The target is the ArnR1-like winged helix-turn-helix domain-containing protein.

Target sequence: MGKTLEPVAIFALRKSRIRREVLGYLISIYPSKSYASEIARKTRLRATDVCGALNGLSDRFKKETSLVDLNLVEKTEKDNYIFYRATELGARTWNTIRE

Starting minibinder sequence: SPAADAALEKKLDERFLKLMTQMLKVLREMEDKAPGSPKLQKVLPKMKKVLKEVIEPNHDETLEEYRAMLESKEKQHKILAAEFKAIDAELN

Predicted structure:
């Protein structure tokens, strides 16, 4: 687990409002988990953009700077559903950007 | 042109990552040594302020504004890092 701020995580959040909004929402509901369509609804973002920010599955969002790969968000699977929750590193990185 | 802008942005992003890596390394060293040094306790907040200004999102910045910000903060970082090194040398 990353205990210090990572340059690439700071870069990824600075570059993408969508990543910031998704992470911000997940922090606001911590320790609760959420799923992509609820996140999209609550943040008023397109589902494809939410999935891209979380997993990097599009031309606009590389996997290497995705919230999951940066360990800012954890991904879990239960009963064929995929859930997301902010990590401690995610909260620390977020507070650095916002503060 | 779009291709020229993309190439410039990539170079600026690499420069941002390099600066951020350097700043975080120096900041951690300062934090480790600050409890024993009143001089470092005065310098540490200045370094944190520069870091905050580099990190701050600016969704309307042009590539020229991005380049200018990086140039400015690189200079500010260099000054504070040199101040840290001078204080650190005195602690020997």
């Amino acid at each position: 687990m990353g205990k210090t701020l990572e340059p690439v995580a700071i870069f990824a959040l600075r570059k993408s409002r969508i990543r910031r909004e998704v992470l911000g929402y997940l922090i606001s509901i911590y320790p609760s988990k959420s799923y992509a369509s609820e996140i999209a609804r609550k943040t008023r973002l397109r589902a494809t953009d939410v999935c891209g920010a979380l997993n990097g599955l599009s031309d606009r969002f590389k996997k290497e700077t995705s919230l999951v790969d940066l360990n800012l968000v954890e991904k879990t699977e239960k009963d064929n559903y995929i859930f997301y929750r902010a990590t401690e590193l995610g909260a620390r990185t977020w507070n650095t950007i916002r503060e | 042109s779009p291709a020229a802008d993309a190439a410039l942005e990539k170079k600026l992003d690499e420069r941002f990552l390099k600066l951020m890596t350097q700043m975080l390394k120096v900041l951690r060293e300062m934090e480790d040594k600050a409890p024993g040094s009143p001089k470092l306790q005065k310098v540490l907040p200045k370094m944190k302020k520069v870091l905050k200004e580099v990190i701050e999102p600016n969704h309307d910045e042009t590539l020229e504004e991005y380049r200018a910000m990086l140039e400015s903060k690189e200079k500010q970082h260099k000054i504070l890092a040199a101040e840290f090194k001078a204080i650190d040398a005195e602690l020997n």

All structures and outcomes here are computed by a model, and none has been confirmed by experiment.

## Variant 1: P57Y

The binder mutation P57Y is predicted to impair binding relative to the parent, the best design so far and at this point the starting sequence. P57 sits in a loop and rests against target R20 and I97. Tyrosine gives up both contacts and only grazes target R14, which suggests that its large ring cannot settle where proline fits. The parent stays.

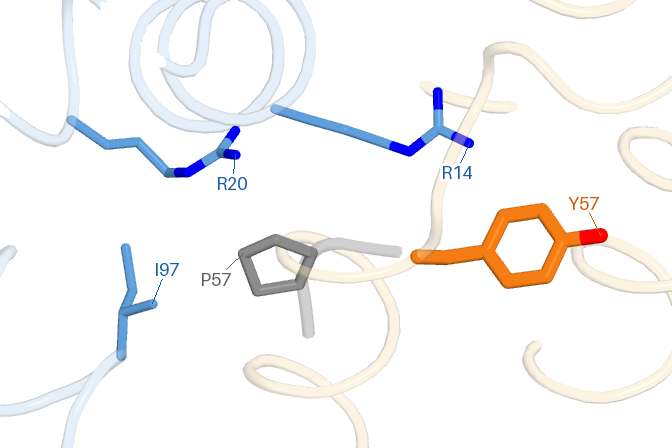
P57Y near target R14, R20 and I97, with the old side chain in gray, the new one in orange and target residues in blue. Each close-up shows one of several predicted models, with close polar atoms joined by dashes; a bond that most other predictions lack is treated as absent in the text.

## Variant 2: F16R

With F16R, predicted affinity decreases sharply, and the mutation is dropped. F16, on the binder's first helix, lies against target F11 and R14. With arginine there, the model cannot place the binder reliably. Losing an aromatic partner for F11 and bringing a positive charge toward R14 could both contribute.

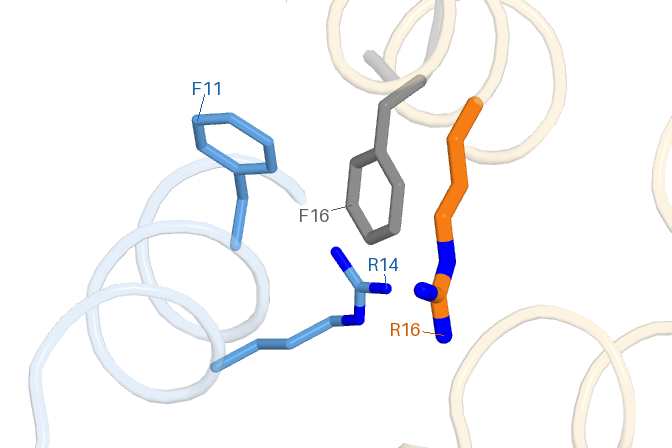
F16R with target F11 and R14.

## Variant 3: D13L

D13L ranks far lower than the parent and is set aside. A helical turn from binder F16, D13 touches target F11 and forms a salt bridge with target K15. The leucine variant has no dependable binding arrangement. Leucine is roughly the shape of aspartate but uncharged, so the missing salt bridge is a plausible cause.

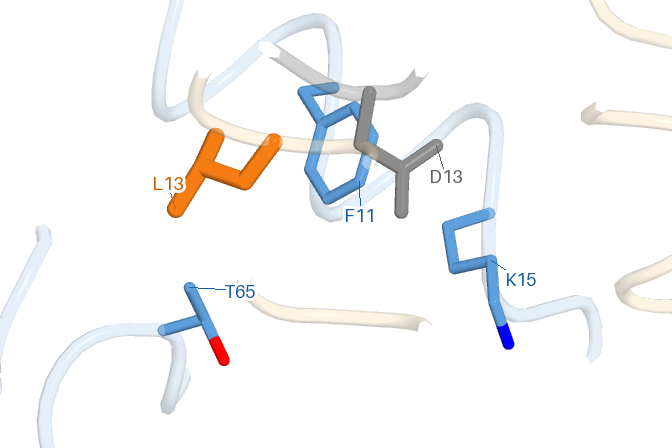
D13L with target F11, K15 and T65.

## Variant 4: M20E

M20E makes the design much less likely to bind, by the model, and is not kept. Farther along the first helix, M20 covers the nonpolar side chains of target P7 and I10. Glutamate leaves the modelled complex uncertain, probably because burying a charge against this patch strips away its water without supplying a partner.

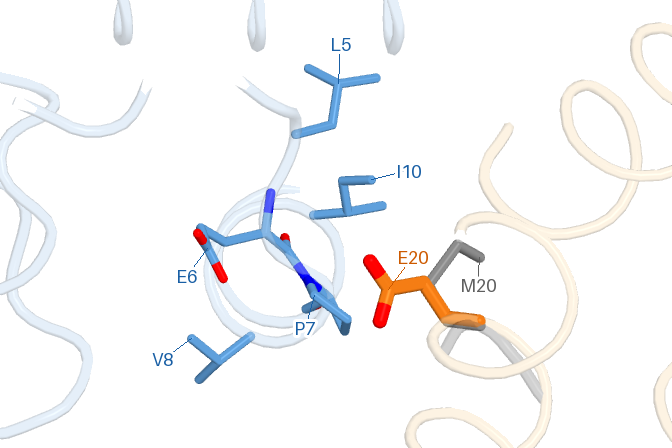
M20E, laid onto the parent's pose, with target L5, E6, P7, V8 and I10.

## Variant 5: E56K

E56K is predicted to improve binding greatly, and this variant becomes the parent. In the loop after the second helix, E56 only brushes target R14, whereas K56 makes a backbone hydrogen bond to it. Such a bond does not require a lysine side chain, so the contacts do not fully explain the gain. The mutation may favor a loop shape that presents the backbone better.

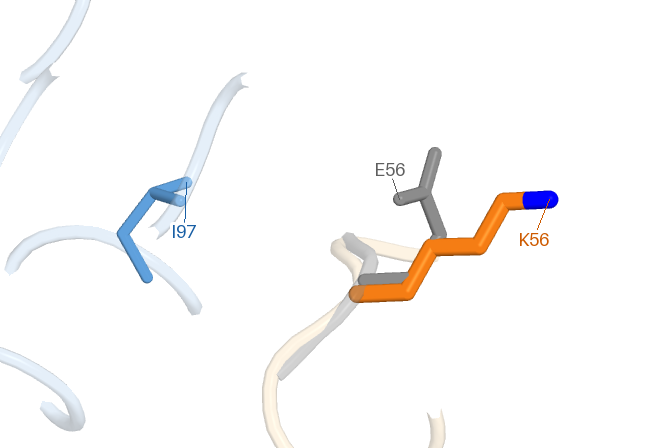
E56K with target I97.

## Variant 6: L17F

Predicted affinity falls steeply with L17F, so leucine stays. From the first helix, L17 fits against target P7, V8 and F11. Phenylalanine is also hydrophobic, yet the model finds no convincing placement for this variant. The likely problem is shape, since a broad, rigid ring needs room that may not be available here.

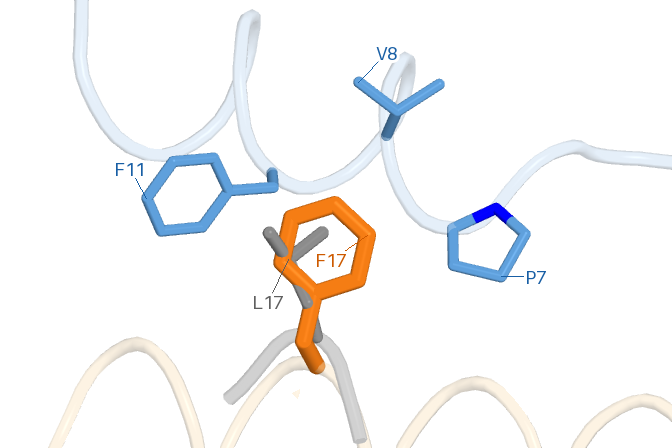
L17F with target P7, V8 and F11.

## Variant 7: L51F

L51F ranks higher and joins E56K in the parent. L51, on the second helix, has no consistent contact with the target, but phenylalanine reaches target T96. In the nearby loop, binder H59 also comes to rest on target R17. Here the larger side chain appears to fill space that leucine leaves empty, so the same substitution can have opposite effects at different positions.

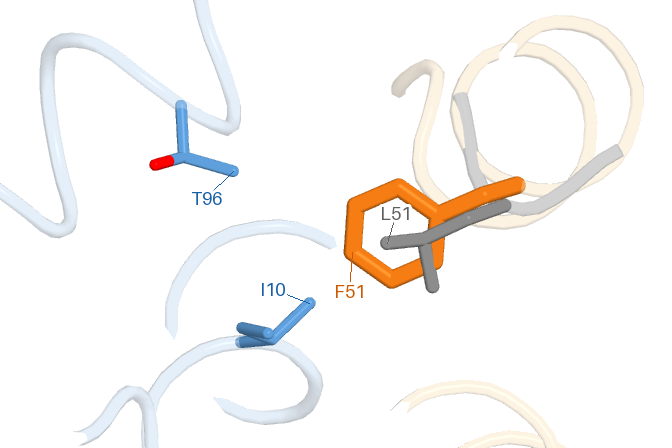
L51F with target I10 and T96.

## Variant 8: P57G

P57G is predicted to impair binding severely and is discarded. Glycine removes the ring that meets target R20 and I97, and no reliable complex emerges. Proline also restricts the backbone, while glycine frees it, so the loop may lose both a packing surface and its shape.

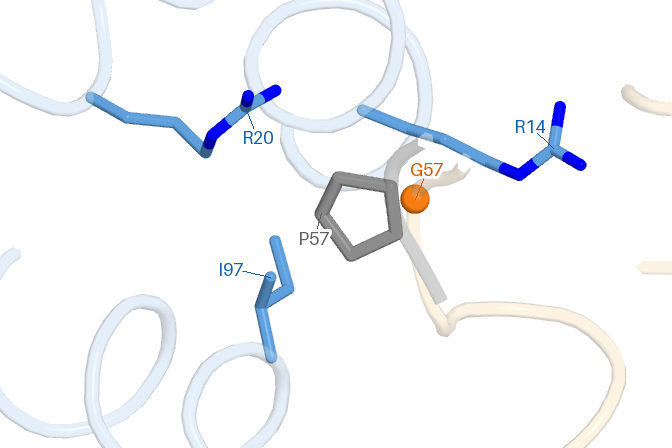
P57G with target R14, R20 and I97.

## Variant 9: Y66Q

The Y66Q variant ranks far lower, leaving the parent unchanged. Y66, on the third helix, only skims target F11, R14 and K15, and glutamine makes no lasting target contact. Elsewhere, binder E61 loses its salt bridge to target R14, binder F51 leaves target T96, and binder M20 trades target P7 for F11. New packing by binder D13 and T21 does not compensate. Such scattered changes suggest that tyrosine helps hold the interface in register.

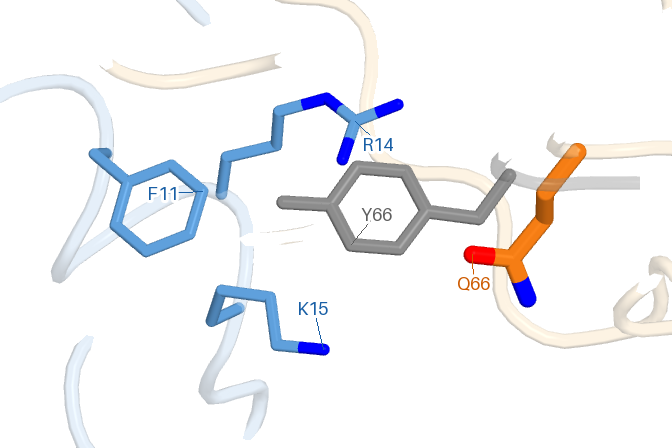
Y66Q with target F11, R14 and K15.

## Variant 10: P57E

By the model, P57E is much less likely to bind, and proline is retained. Where P57 nestles against target R20 and I97, glutamate yields no trustworthy arrangement, although its charge could in principle pair with R20. Together with the tyrosine and glycine results, this points to a need for proline's compact shape and constrained backbone.

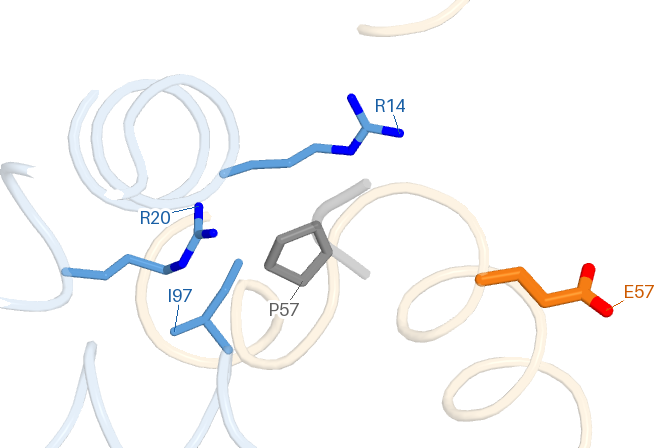
P57E, laid onto the parent's pose, with target R14, R20 and I97.

## Variant 11: H59D

Predicted affinity increases with H59D, which is carried into the parent. The loop histidine lies against target R17 and hydrogen-bonds to target R20, and aspartate replaces these contacts with a salt bridge to R20. On the first helix, binder L24 gains target I10 while binder L17 loses target P7. A full negative charge probably suits this arginine-rich surface better than a mostly neutral histidine.

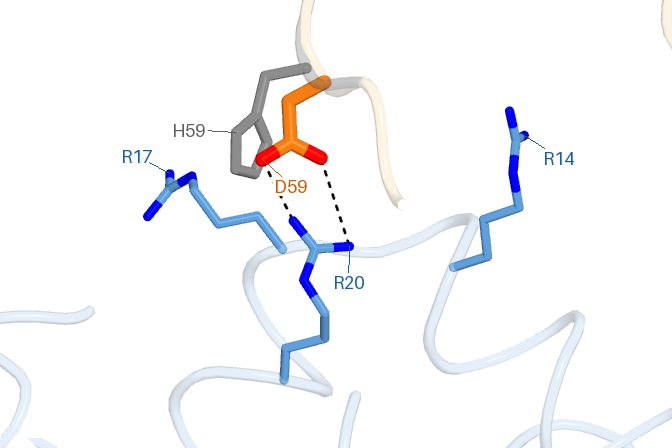
H59D with target R14, R17 and R20.

## Variant 12: L17Y

L17Y brings a large decrease in predicted affinity and is dropped. Tyrosine keeps leucine's contacts with target V8 and F11 and adds P7, and binder R28 and D59 gain contacts too. However, binder L24 comes away from target L5 and I10, and binder F51 also loses I10. As with phenylalanine, the ring seems too bulky for this position, here disturbing hydrophobic packing farther along the interface.

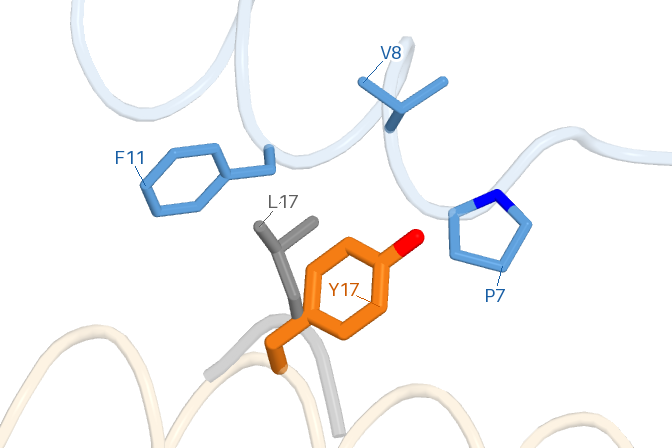
L17Y with target P7, V8 and F11.

## Variant 13: N58D

N58D leaves predicted binding essentially unchanged, so the parent keeps asparagine. Neither side chain at this loop position engages the target consistently. The contrast with neighboring binder D59 suggests that an added negative charge helps only where it can reach a partner.

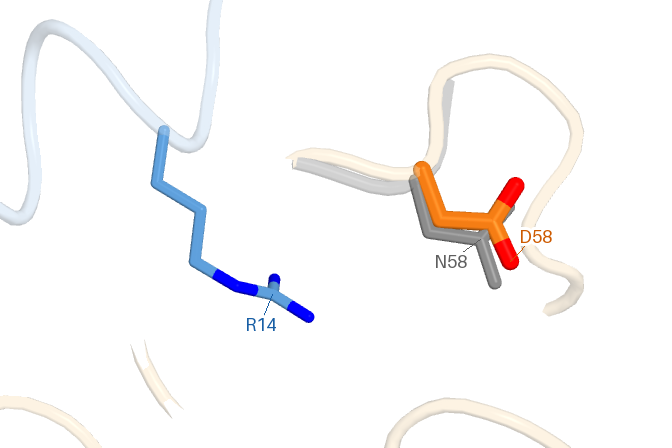
N58D with target R14.

## Variant 14: D13I

D13I is predicted to impair binding and is not adopted. Isoleucine still touches target F11 but cannot form the salt bridge with target K15. Surrounding contacts shuffle: binder F16 gains target I10, for example, while binder L17 trades target F11 for P7. Both hydrophobic replacements of D13 rank lower, which supports a role for its charge, though the contacts do not explain why leucine costs more.

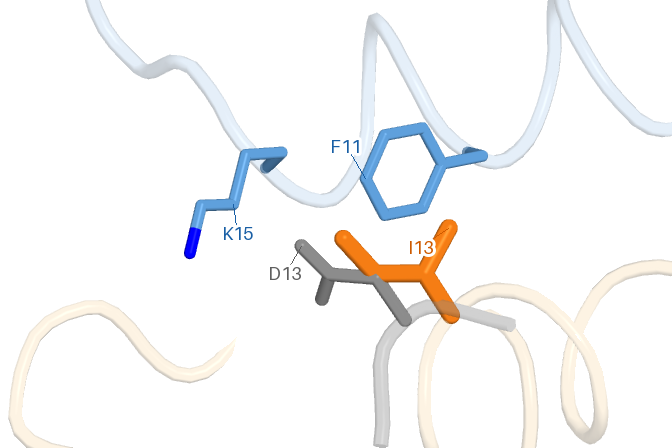
D13I with target F11 and K15.

## Variant 15: I55Q

With I55Q the design ranks far lower, and the parent stands. At the end of the second helix, I55 tucks against target I10, T96 and I97, of which glutamine retains only T96. Binder F51 and K52 also lose their packing and backbone hydrogen bond, respectively, to T96. A polar amide is probably a poor match for the target's isoleucines.

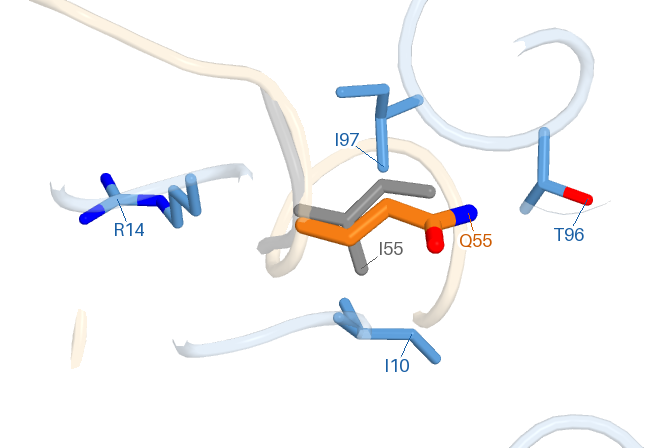
I55Q with target I10, R14, T96 and I97.

## Variant 16: I55W

I55W is much less likely to bind, according to the model, and is set aside. Tryptophan keeps the contacts with target I10, T96 and I97 and extends to R98 and E99. Meanwhile, binder K52 loses its hydrogen bond to the target T96 backbone, binder L24 leaves target I10, and binder E31 leaves target M1. The large ring may wedge the surfaces apart even as it touches more residues itself.

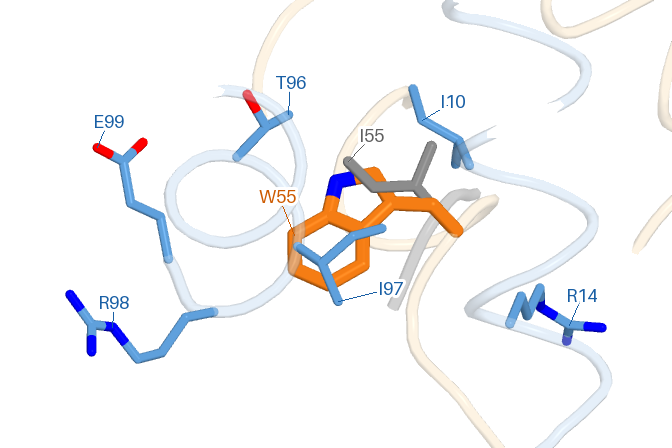
I55W with target I10, R14, T96, I97, R98 and E99.

## Variant 17: R28N

R28N ranks about level with the parent and is not carried forward. R28, on the first helix, has no persistent target contact in the parent. Asparagine meets target G2 and K3 and hydrogen-bonds to their backbone, while binder K52 gains a salt bridge with target E99. These contacts involve the ends of the target chain, whose likely flexibility may limit their value.

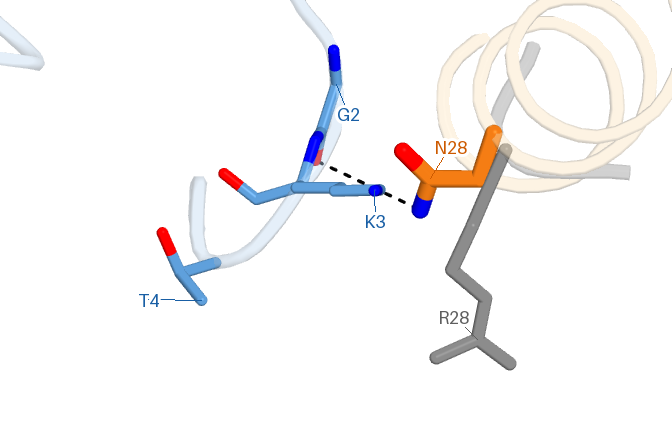
R28N with target G2, K3 and T4.

## Variant 18: M20V

Predicted affinity holds roughly steady with M20V, and methionine stays in the parent. Valine covers the same target residues, P7 and I10. Binder L17 regains P7, while binder L24 and F51 lose I10 and F51 also leaves target T96. Set beside M20E, this suggests that nonpolar character matters more here than side-chain length.

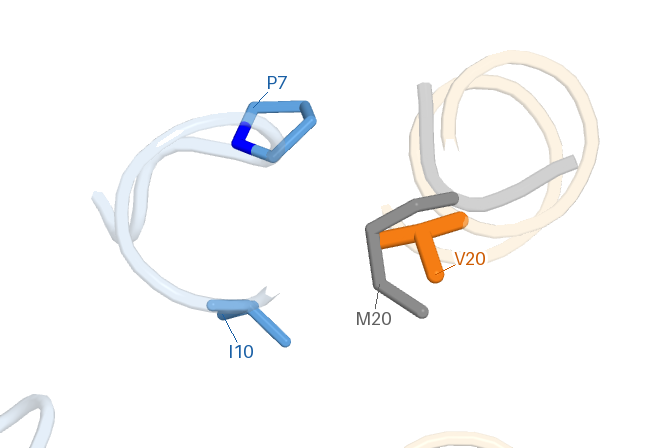
M20V with target P7 and I10.

## Variant 19: M69R

M69R is predicted to impair binding strongly and is discarded. M69, on the third helix, makes only glancing contact with target R14, and arginine puts another positive charge close to it. Despite some new packing by binder L17 and P57, binder L24 loses target L5 and I10, and binder E31 loses target M1. Repulsion from R14, on which several binder residues converge, is the likely cause.

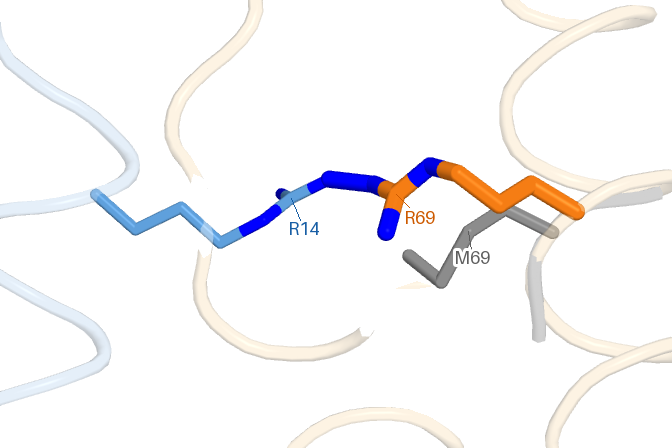
M69R with target R14.

## The final design and what the target favors

The best design is variant 11, which combines L51F, E56K and H59D. It ranks far higher than the start, and its interface is predicted with confidence.

Final sequence: SPAADAALEKKLDERFLKLMTQMLKVLREMEDKAPGSPKLQKVLPKMKKVFKEVIKPNDDETLEEYRAMLESKEKQHKILAAEFKAIDAELN

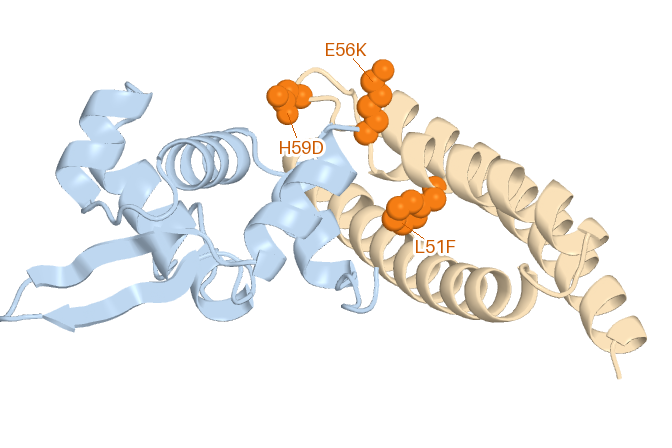
The final complex, with the target in pale blue, the binder in pale orange and the side chains changed by L51F, E56K and H59D as orange spheres.

Along the binder's first helix, the predictions favor a nonpolar face against target L5, P7, V8, I10 and F11. This means aromatic F16, leucine rather than a ring at 17, methionine or valine at 20, and L24, with acidic E9 and D13 pairing with target K15. On the second helix, they favor phenylalanine at 51 and a medium-sized hydrophobic residue, isoleucine, at 55, together covering target I10, T96 and I97.

The binder's loop answers the target's arginines. Here the model prefers lysine at 56, proline at 57 and aspartate at 59 for target R20, while binder E61 and the backbone hydrogen bonds of V54 and K56 hold target R14. Binder Y66 is worth keeping despite its light contact.

The predictions argue against charged or polar side chains in the hydrophobic patch, oversized rings at binder positions 17 and 55, removal of the charge at 13, and arginine at 16 or 69, beside target R14.